Biochemist: What chemical problem does this site on DNA polymerase III subunit chi pose?

The target sequence is: MTHIDFYILSDDASTARWHFVCRLIDKVTRLGHRVLVTLDDPAEAEHLDELLWTFKPESFIPHTRLPSDTQEQVEITTDLHSEIPLHNHHNVLINLSRVVPTYFSRFERLSEVVIQQPEILKNTREHYSFYRERGYPIQHRNV

The starting minibinder, 68 residues long, is: MSKDFIRYLIRLARFTNELVEEKRKNGRVPEEKFLILYTKFSKVGKKYGKTEELYEIIAEIYEYLIKN

Predicted starting complex, target first:
């Protein structure tokens, strides 16, 4: 059963959210996990793609945007409904989309990253209700 | 050649251009940024089995930066 984590930042800045997402990806990949990141639009996917290259100058976290010819430890997608190509090795889903991906229950862990923006807070409440109504274990983490 | 390797080559080229422009502006090699570029070249080369090829390229870049 998928375990849900809500990472709650006190900051309202989108840049704080992006930087936290990069740090979370770095931590999870160092633990040996594979990561899928879900986003709403291609501009956000491009931003994260570039940020993973730059956020920690001495590091290199292999990552790709789906669809891809290669399997990288970190994959980024805006496709919230199709499981193709989801490799059976994905352990962690980081959802930054307004919609819970239909395939989320295939993952061992799902992480939501919350900043103090009204739209994000509204989506967070909707996602929380969705997971709670279905009996998923939920943890809140103030970061 | 994989699409991801090409993407990282493009990123390495962009970073190289930033160093070239900074040297042109300031008249000296930005040594700290060059070490970062070197590290990125090395890691990308290792990931995609192009260690020797990328070492040659970064060496030529350094020679260019010193000379020009």
């Amino acid at each position: 059963m998928t375990h849900i984590d809500f990472y709650i930042l006190s900051d309202d800045a989108s840049t704080a959210r992006w930087h936290f997402v990069c740090r979370l990806i770095d931590k999870v990949t160092r633990l040996g996990h594979r990561v899928l990141v879900t986003l709403d639009d291609p501009a956000e996917a491009e931003h994260l793609d570039e940020l993973l290259w730059t956020f920690k100058p001495e590091s290199f976290i292999p990552h790709t945007r789906l669809p891809s010819d290669t399997q990288e430890q970190v994959e980024i997608t805006t496709d919230l409904h199709s499981e193709i190509p989801l490799h059976n090795h994905h352990n962690v889903l980081i959802n930054l989309s307004r919609v819970v991906p239909t395939y989320f229950s295939r993952f061992e862990r799902l992480s939501e990253v919350v900043i103090q923006q009204p739209e994000i807070l509204k989506n967070t409440r909707e996602h929380y209700s969705f997971y709670r109504e279905r009996g998923y274990p939920i943890q809140h983490r103030n970061v | 050649m994989s699409k991801d390797f090409i993407r990282y080559l493009i990123r390495l080229a962009r970073f190289t251009n930033e160093l070239v422009e900074e040297k042109r502006k300031n008249g000296r090699v930005p040594e700290e940024k060059f070490l970062i570029l070197y590290t990125k070249f090395s890691k990308v080369g290792k990931k995609y089995g192009k260690t020797e090829e990328l070492y040659e390229i970064i060496a030529e870049i350094y020679e260019y930066l010193i000379k020009n």

Structural biologist: The site mixes aromatic rings, acidic side chains and loop backbone, so a binder must cover greasy surface while satisfying polar groups. Every structure and outcome here is a computed prediction, not an experimental measurement.

Biochemist: Each trial modifies the best binder so far, the parent sequence. What about asparagine in place of Arg7, in the first helix?

Structural biologist: The starting binder has no reliable placement, so Arg7's partners are unknown. Computed binding goes down. The variant cannot be placed either, leaving the cause unexplained.

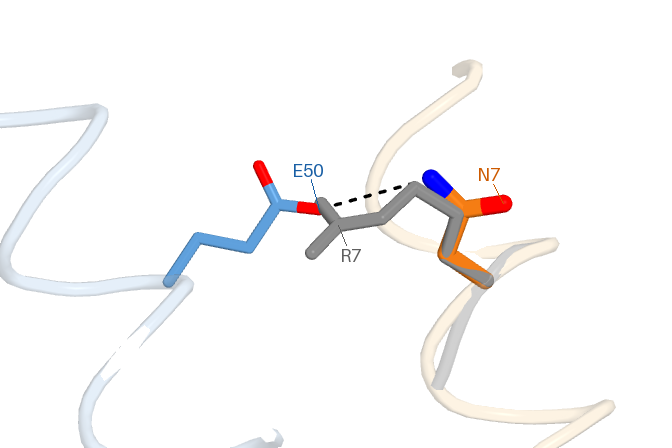
Asparagine (orange) in place of Arg7 (gray), with target Glu50 (blue) and the old binder overlaid on the new pose. Here and below, any dashes link polar atoms that lie close in one sampled model; the discussion ignores those that don't recur across predictions.

Biochemist: And lysine in place of Arg7?

Structural biologist: Computed binding goes up sharply, and this becomes the parent sequence. The binder now adopts a defined position, with Lys7 resting against target Asp49 in a salt bridge. Arginine is also positive, so lysine's slimmer end may be what fits.

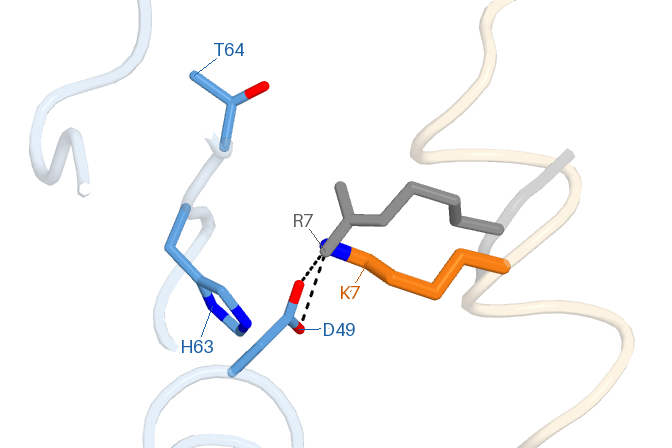
Lysine in place of Arg7, with target Asp49, His63 and Thr64.

Biochemist: Leucine in place of Val44, in the second helix?

Structural biologist: Val44 sits against target Trp53 and Phe60. The substitution is predicted to be severely damaging. No dependable pose remains, perhaps because the longer side chain crowds those rings.

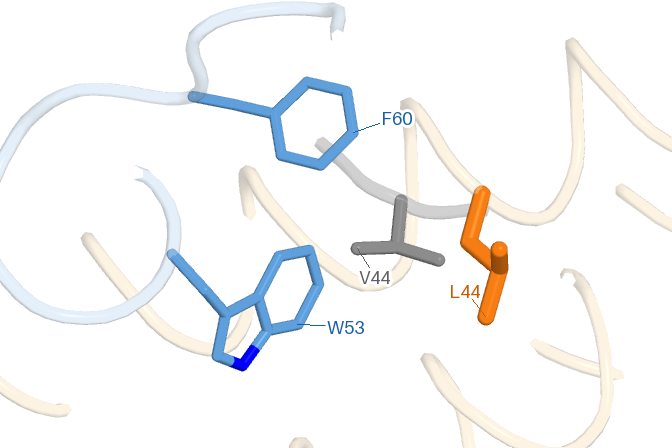
Leucine in place of Val44, with target Trp53 and Phe60.

Biochemist: Tyrosine in place of Asp4, in the first helix?

Structural biologist: Asp4 touches and hydrogen-bonds to target Thr64, near the like charge of target Glu72. Computed binding falls steeply. The placement becomes uncertain, suggesting that the ring's bulk outweighs any relief from repulsion.

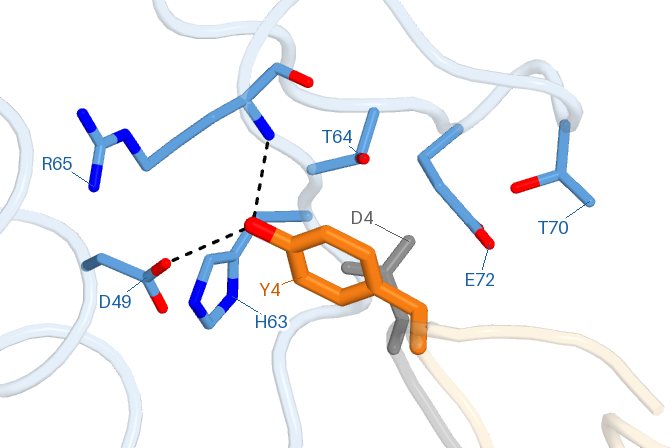
Tyrosine in place of Asp4, with target His63, Thr64, Glu72 and neighbors.

Biochemist: Histidine in place of Tyr48, in the second helix?

Structural biologist: Tyr48 only grazes target Phe60 and Glu72. Histidine is predicted to impair binding greatly. The binder loses its defined position, which such faint contacts do not explain.

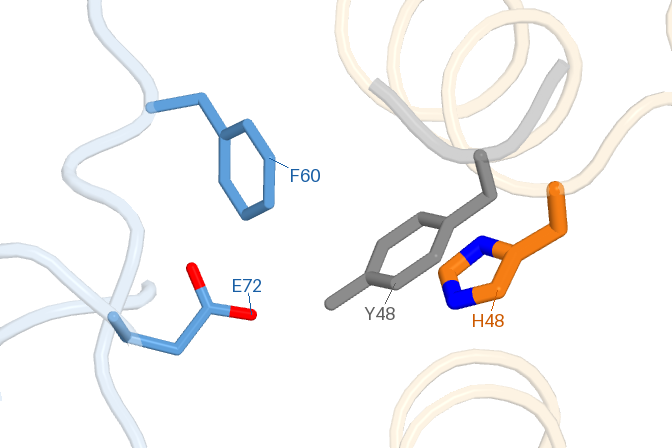
Histidine in place of Tyr48, with target Phe60 and Glu72.

Biochemist: Histidine in place of neighboring Lys47?

Structural biologist: Lys47 lies against target Phe60 and Pro62 and forms a salt bridge with target Glu72. The substitution is predicted to be advantageous and is kept. Histidine retains the packing and hydrogen-bonds to that glutamate, while binder Ile36 and Lys40 gain contact with target Glu58. A polar ring may suit this mixed surface better.

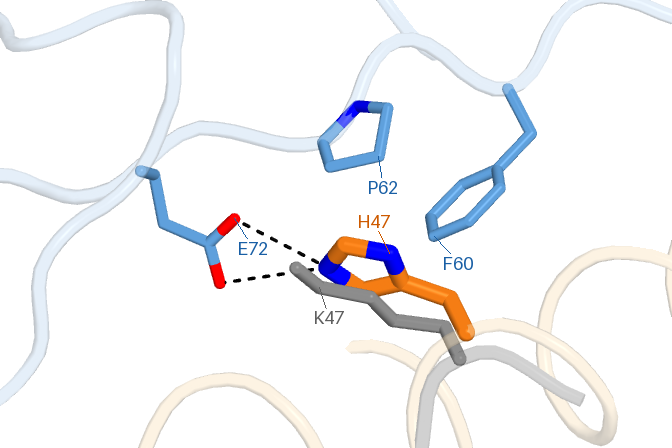
Histidine in place of Lys47, with target Phe60, Pro62 and Glu72.

Biochemist: Asparagine in place of Asp4?

Structural biologist: Asp4 still bonds to target Thr64, close to target Glu72. Computed binding goes up, so asparagine joins the parent sequence. It hydrogen-bonds to both residues and to the target's His63 backbone, which binder Lys7 also reaches, though binder Lys3 loses its bonds to target backbone. Removing repulsion without adding bulk probably helps.

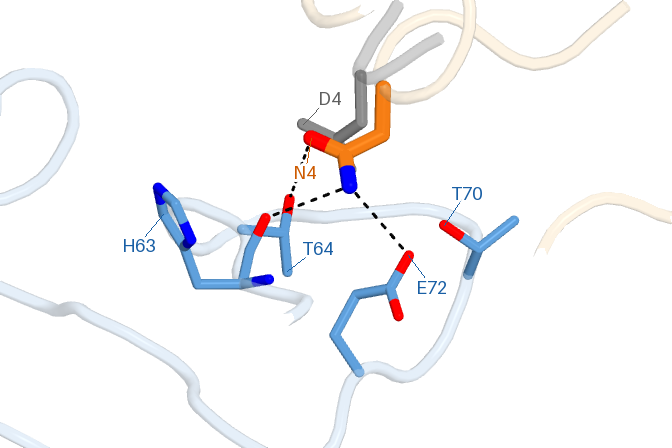
Asparagine in place of Asp4, with target His63, Thr64, Thr70 and Glu72.

Biochemist: What about isoleucine in place of Lys3, leucine in place of Phe15, glutamate in place of Thr51 and alanine in place of Ile58, together?

Structural biologist: The first two sit in the first helix, the others in the third, and none steadily touches the target. The set is predicted to improve binding and carries forward. Leu15 now meets target Trp53, and binder Ile36 touches target Glu58, while binder Asn4 and Lys7 lose some packing. Leucine's nonpolar contact may contribute, but this trial isolates no single substitution.

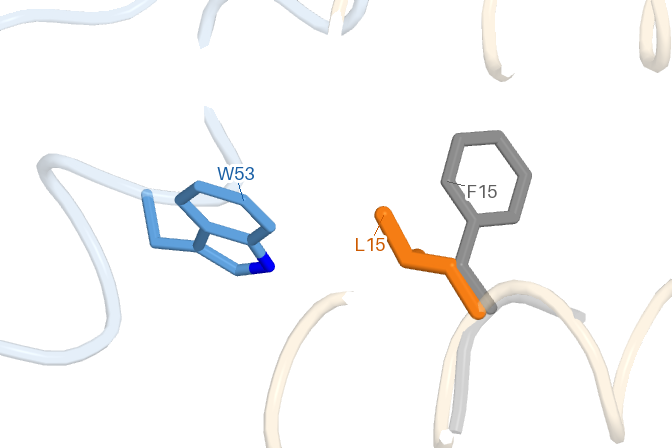
Leucine in place of Phe15, with target Trp53.

Biochemist: Alanine in place of Val44?

Structural biologist: Valine still contacts target Trp53 and Phe60. Computed binding goes down sharply, and no reliable pose survives. With leucine also disfavored, this space seems to need a closely matched size.

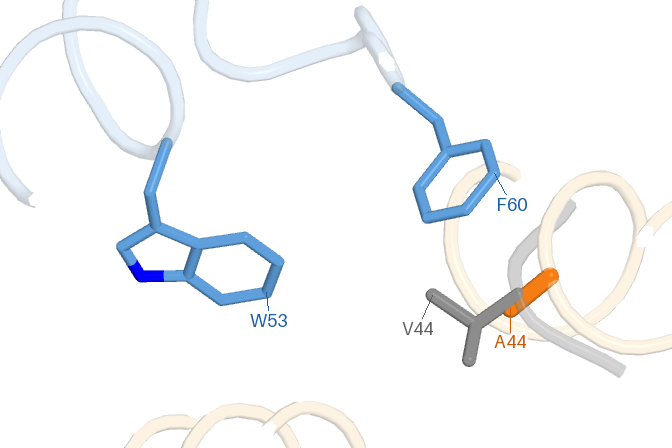
Alanine in place of Val44, with target Trp53 and Phe60.

Biochemist: Methionine in place of Lys40, in the second helix?

Structural biologist: Lys40 lies along target Trp53 and hydrogen-bonds to the target backbone at Trp53, Pro57 and Ser59. Methionine is predicted to be very damaging. The pose becomes uncertain, probably because methionine offers length but cannot donate those bonds.

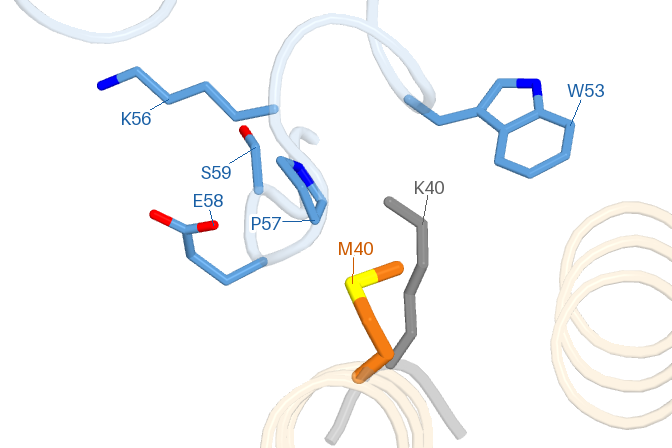
Methionine in place of Lys40, with target Trp53, Pro57, Ser59 and neighbors.

Biochemist: Valine in place of Arg11, methionine in place of Lys40, leucine in place of Val44 and asparagine in place of His47?

Structural biologist: Arg11, in the first helix, forms salt bridges with target Asp49 and Glu50, bonds to the former's backbone and touches target Trp53. The other three cover the target's Trp53, Phe60 and adjoining loop. Computed binding drops steeply, with no trustworthy placement. The methionine and leucine each fared badly alone and could account for this.

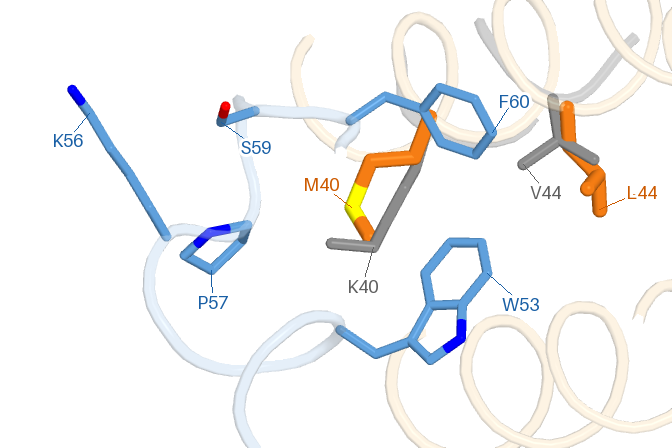
Methionine in place of Lys40 and leucine in place of Val44, with target Trp53, Phe60 and neighbors.

Biochemist: Tyrosine in place of Arg11?

Structural biologist: Arginine spans target Asp49, Glu50 and Trp53. Tyrosine is predicted to impair binding. It hydrogen-bonds to the aspartate and touches the other two, but binder Leu15 loses the tryptophan. A new salt bridge from binder Arg14 to target Glu50 apparently cannot replace those of Arg11.

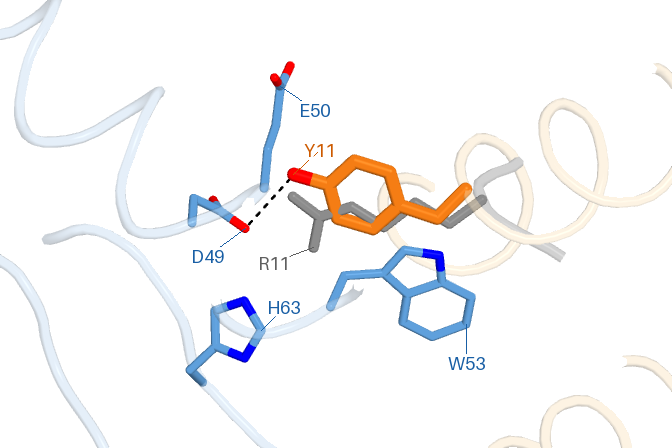
Tyrosine in place of Arg11, with target Asp49, Glu50, Trp53 and His63.

Biochemist: Aspartate in place of Tyr8, alanine in place of Lys43, histidine in place of Tyr48 and isoleucine in place of Glu51?

Structural biologist: Tyr8, in the first helix, nestles against target Trp53, Phe60 and His63, hydrogen-bonding to the last. Lys43, in the second, touches target Phe60 and bonds to the target's Glu58 backbone. Tyr48 now bonds to target Glu72, and Glu51 has no steady partner. The combination is predicted to be highly damaging. Some aromatic packing persists, but those hydrogen bonds disappear, a plausible cause that cannot be pinned on one substitution.

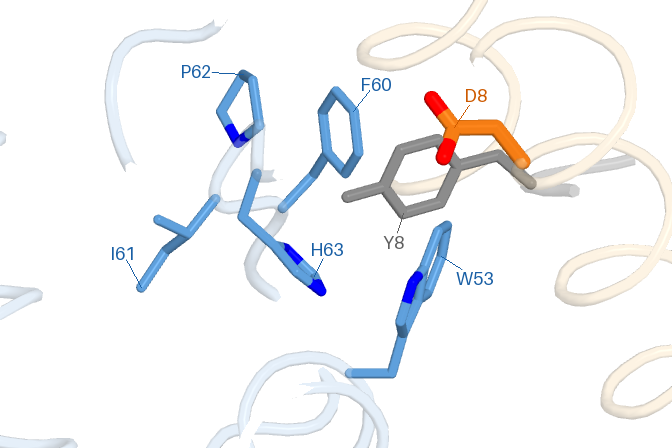
Aspartate in place of Tyr8, with target Trp53, Phe60, His63 and neighbors.

Biochemist: Glycine in place of Leu12, in the first helix?

Structural biologist: Leu12 leans on target Trp53. Computed binding goes down greatly. Glycine scarcely reaches the ring, and binder Arg11 loses its bond to the target's Asp49 backbone. Lost packing and a floppier helix may both matter.

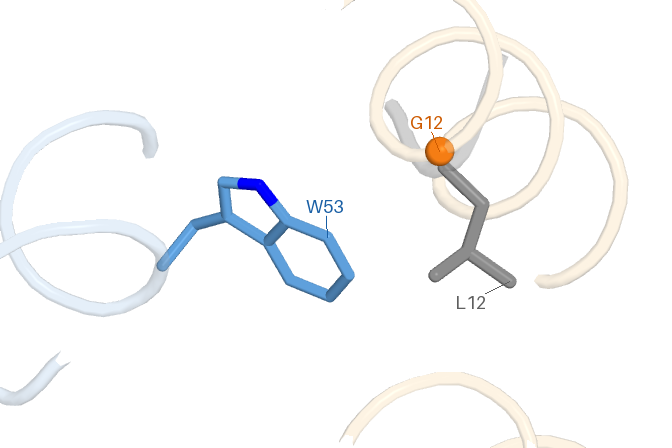
Glycine in place of Leu12, with target Trp53.

Biochemist: Valine in place of Leu12?

Structural biologist: Leucine's partner is again target Trp53. Valine is predicted to impair binding, though less than glycine. It still contacts the ring, but its shorter, beta-branched shape probably suits the gap or the helix less well.

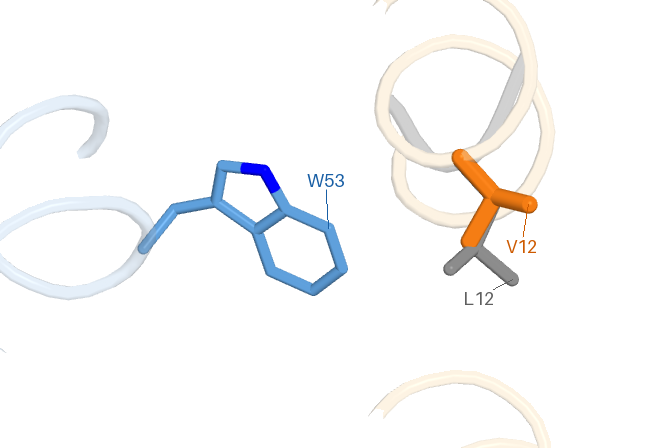
Valine in place of Leu12, with target Trp53.

Biochemist: Leucine in place of Ser2, phenylalanine in place of Leu15, isoleucine in place of Val44 and asparagine in place of His47?

Structural biologist: Ser2, in a loop, brushes target Thr70, while the others collectively contact target Trp53, Phe60, Pro62 and Glu72. Computed binding falls sharply. Ile44 and Asn47 keep their predecessors' partners, and Leu2 merely skims the target. However, binder positions 12 and 15 lose target Trp53, and binder Lys43 loses its backbone partner. Those losses may explain the fall, but individual effects cannot be separated.

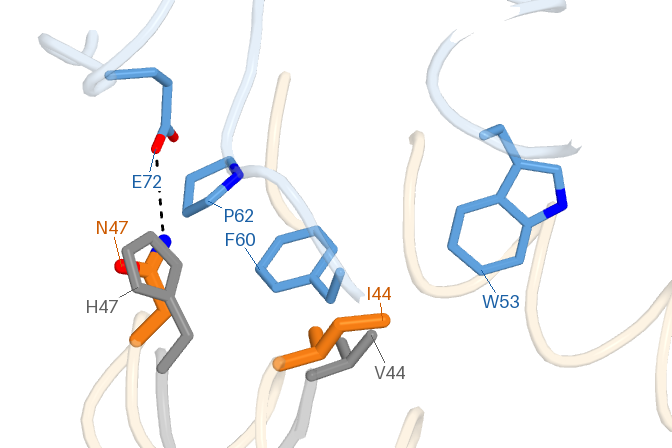
Asparagine in place of His47 and isoleucine in place of Val44, with target Trp53, Phe60, Pro62 and Glu72.

Biochemist: Which design comes out best overall?

Structural biologist: The one carrying Ile3, Asn4, Lys7, Leu15, His47, Glu51 and Ala58. Its computed binding is far above the start's, and its interface is confidently modelled.

Its sequence is: MSINFIKYLIRLARLTNELVEEKRKNGRVPEEKFLILYTKFSKVGKHYGKEEELYEIAAEIYEYLIKN

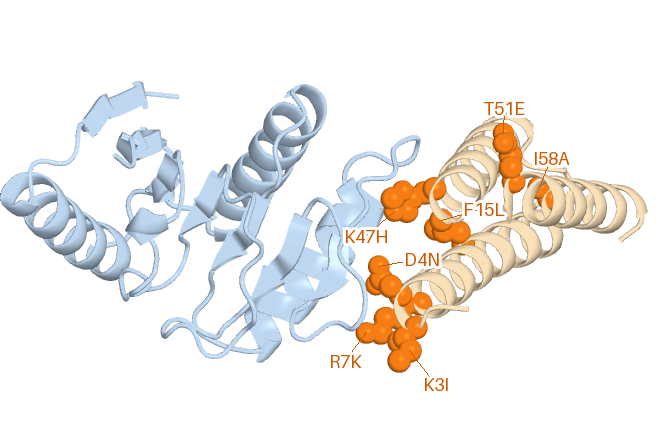
The whole final complex, with the target pale blue, the binder pale orange and side chains differing from the start as orange spheres.

Biochemist: What does this target want from a binder?

Structural biologist: The predictions favor covering target Trp53 and Phe60 with fitted side chains: valine at binder position 44, leucine at 12 and, on less direct evidence, tyrosine at 8 and leucine at 15. Around these, they favor binder Lys40 donating hydrogen bonds to target backbone, Arg11 pairing with target Asp49 and Glu50, and lysine at position 7. Binder Ile36 and Lys43 add loop contacts, though neither is tested alone. Toward target Glu72, they favor neutral hydrogen-bond donors: binder Asn4, His47 and Tyr48.

On the binder, they disfavor negative charge or bulk at 4, shorter side chains at 12, resizing 44, histidine at 48, and removing the positive group at 11 or 40.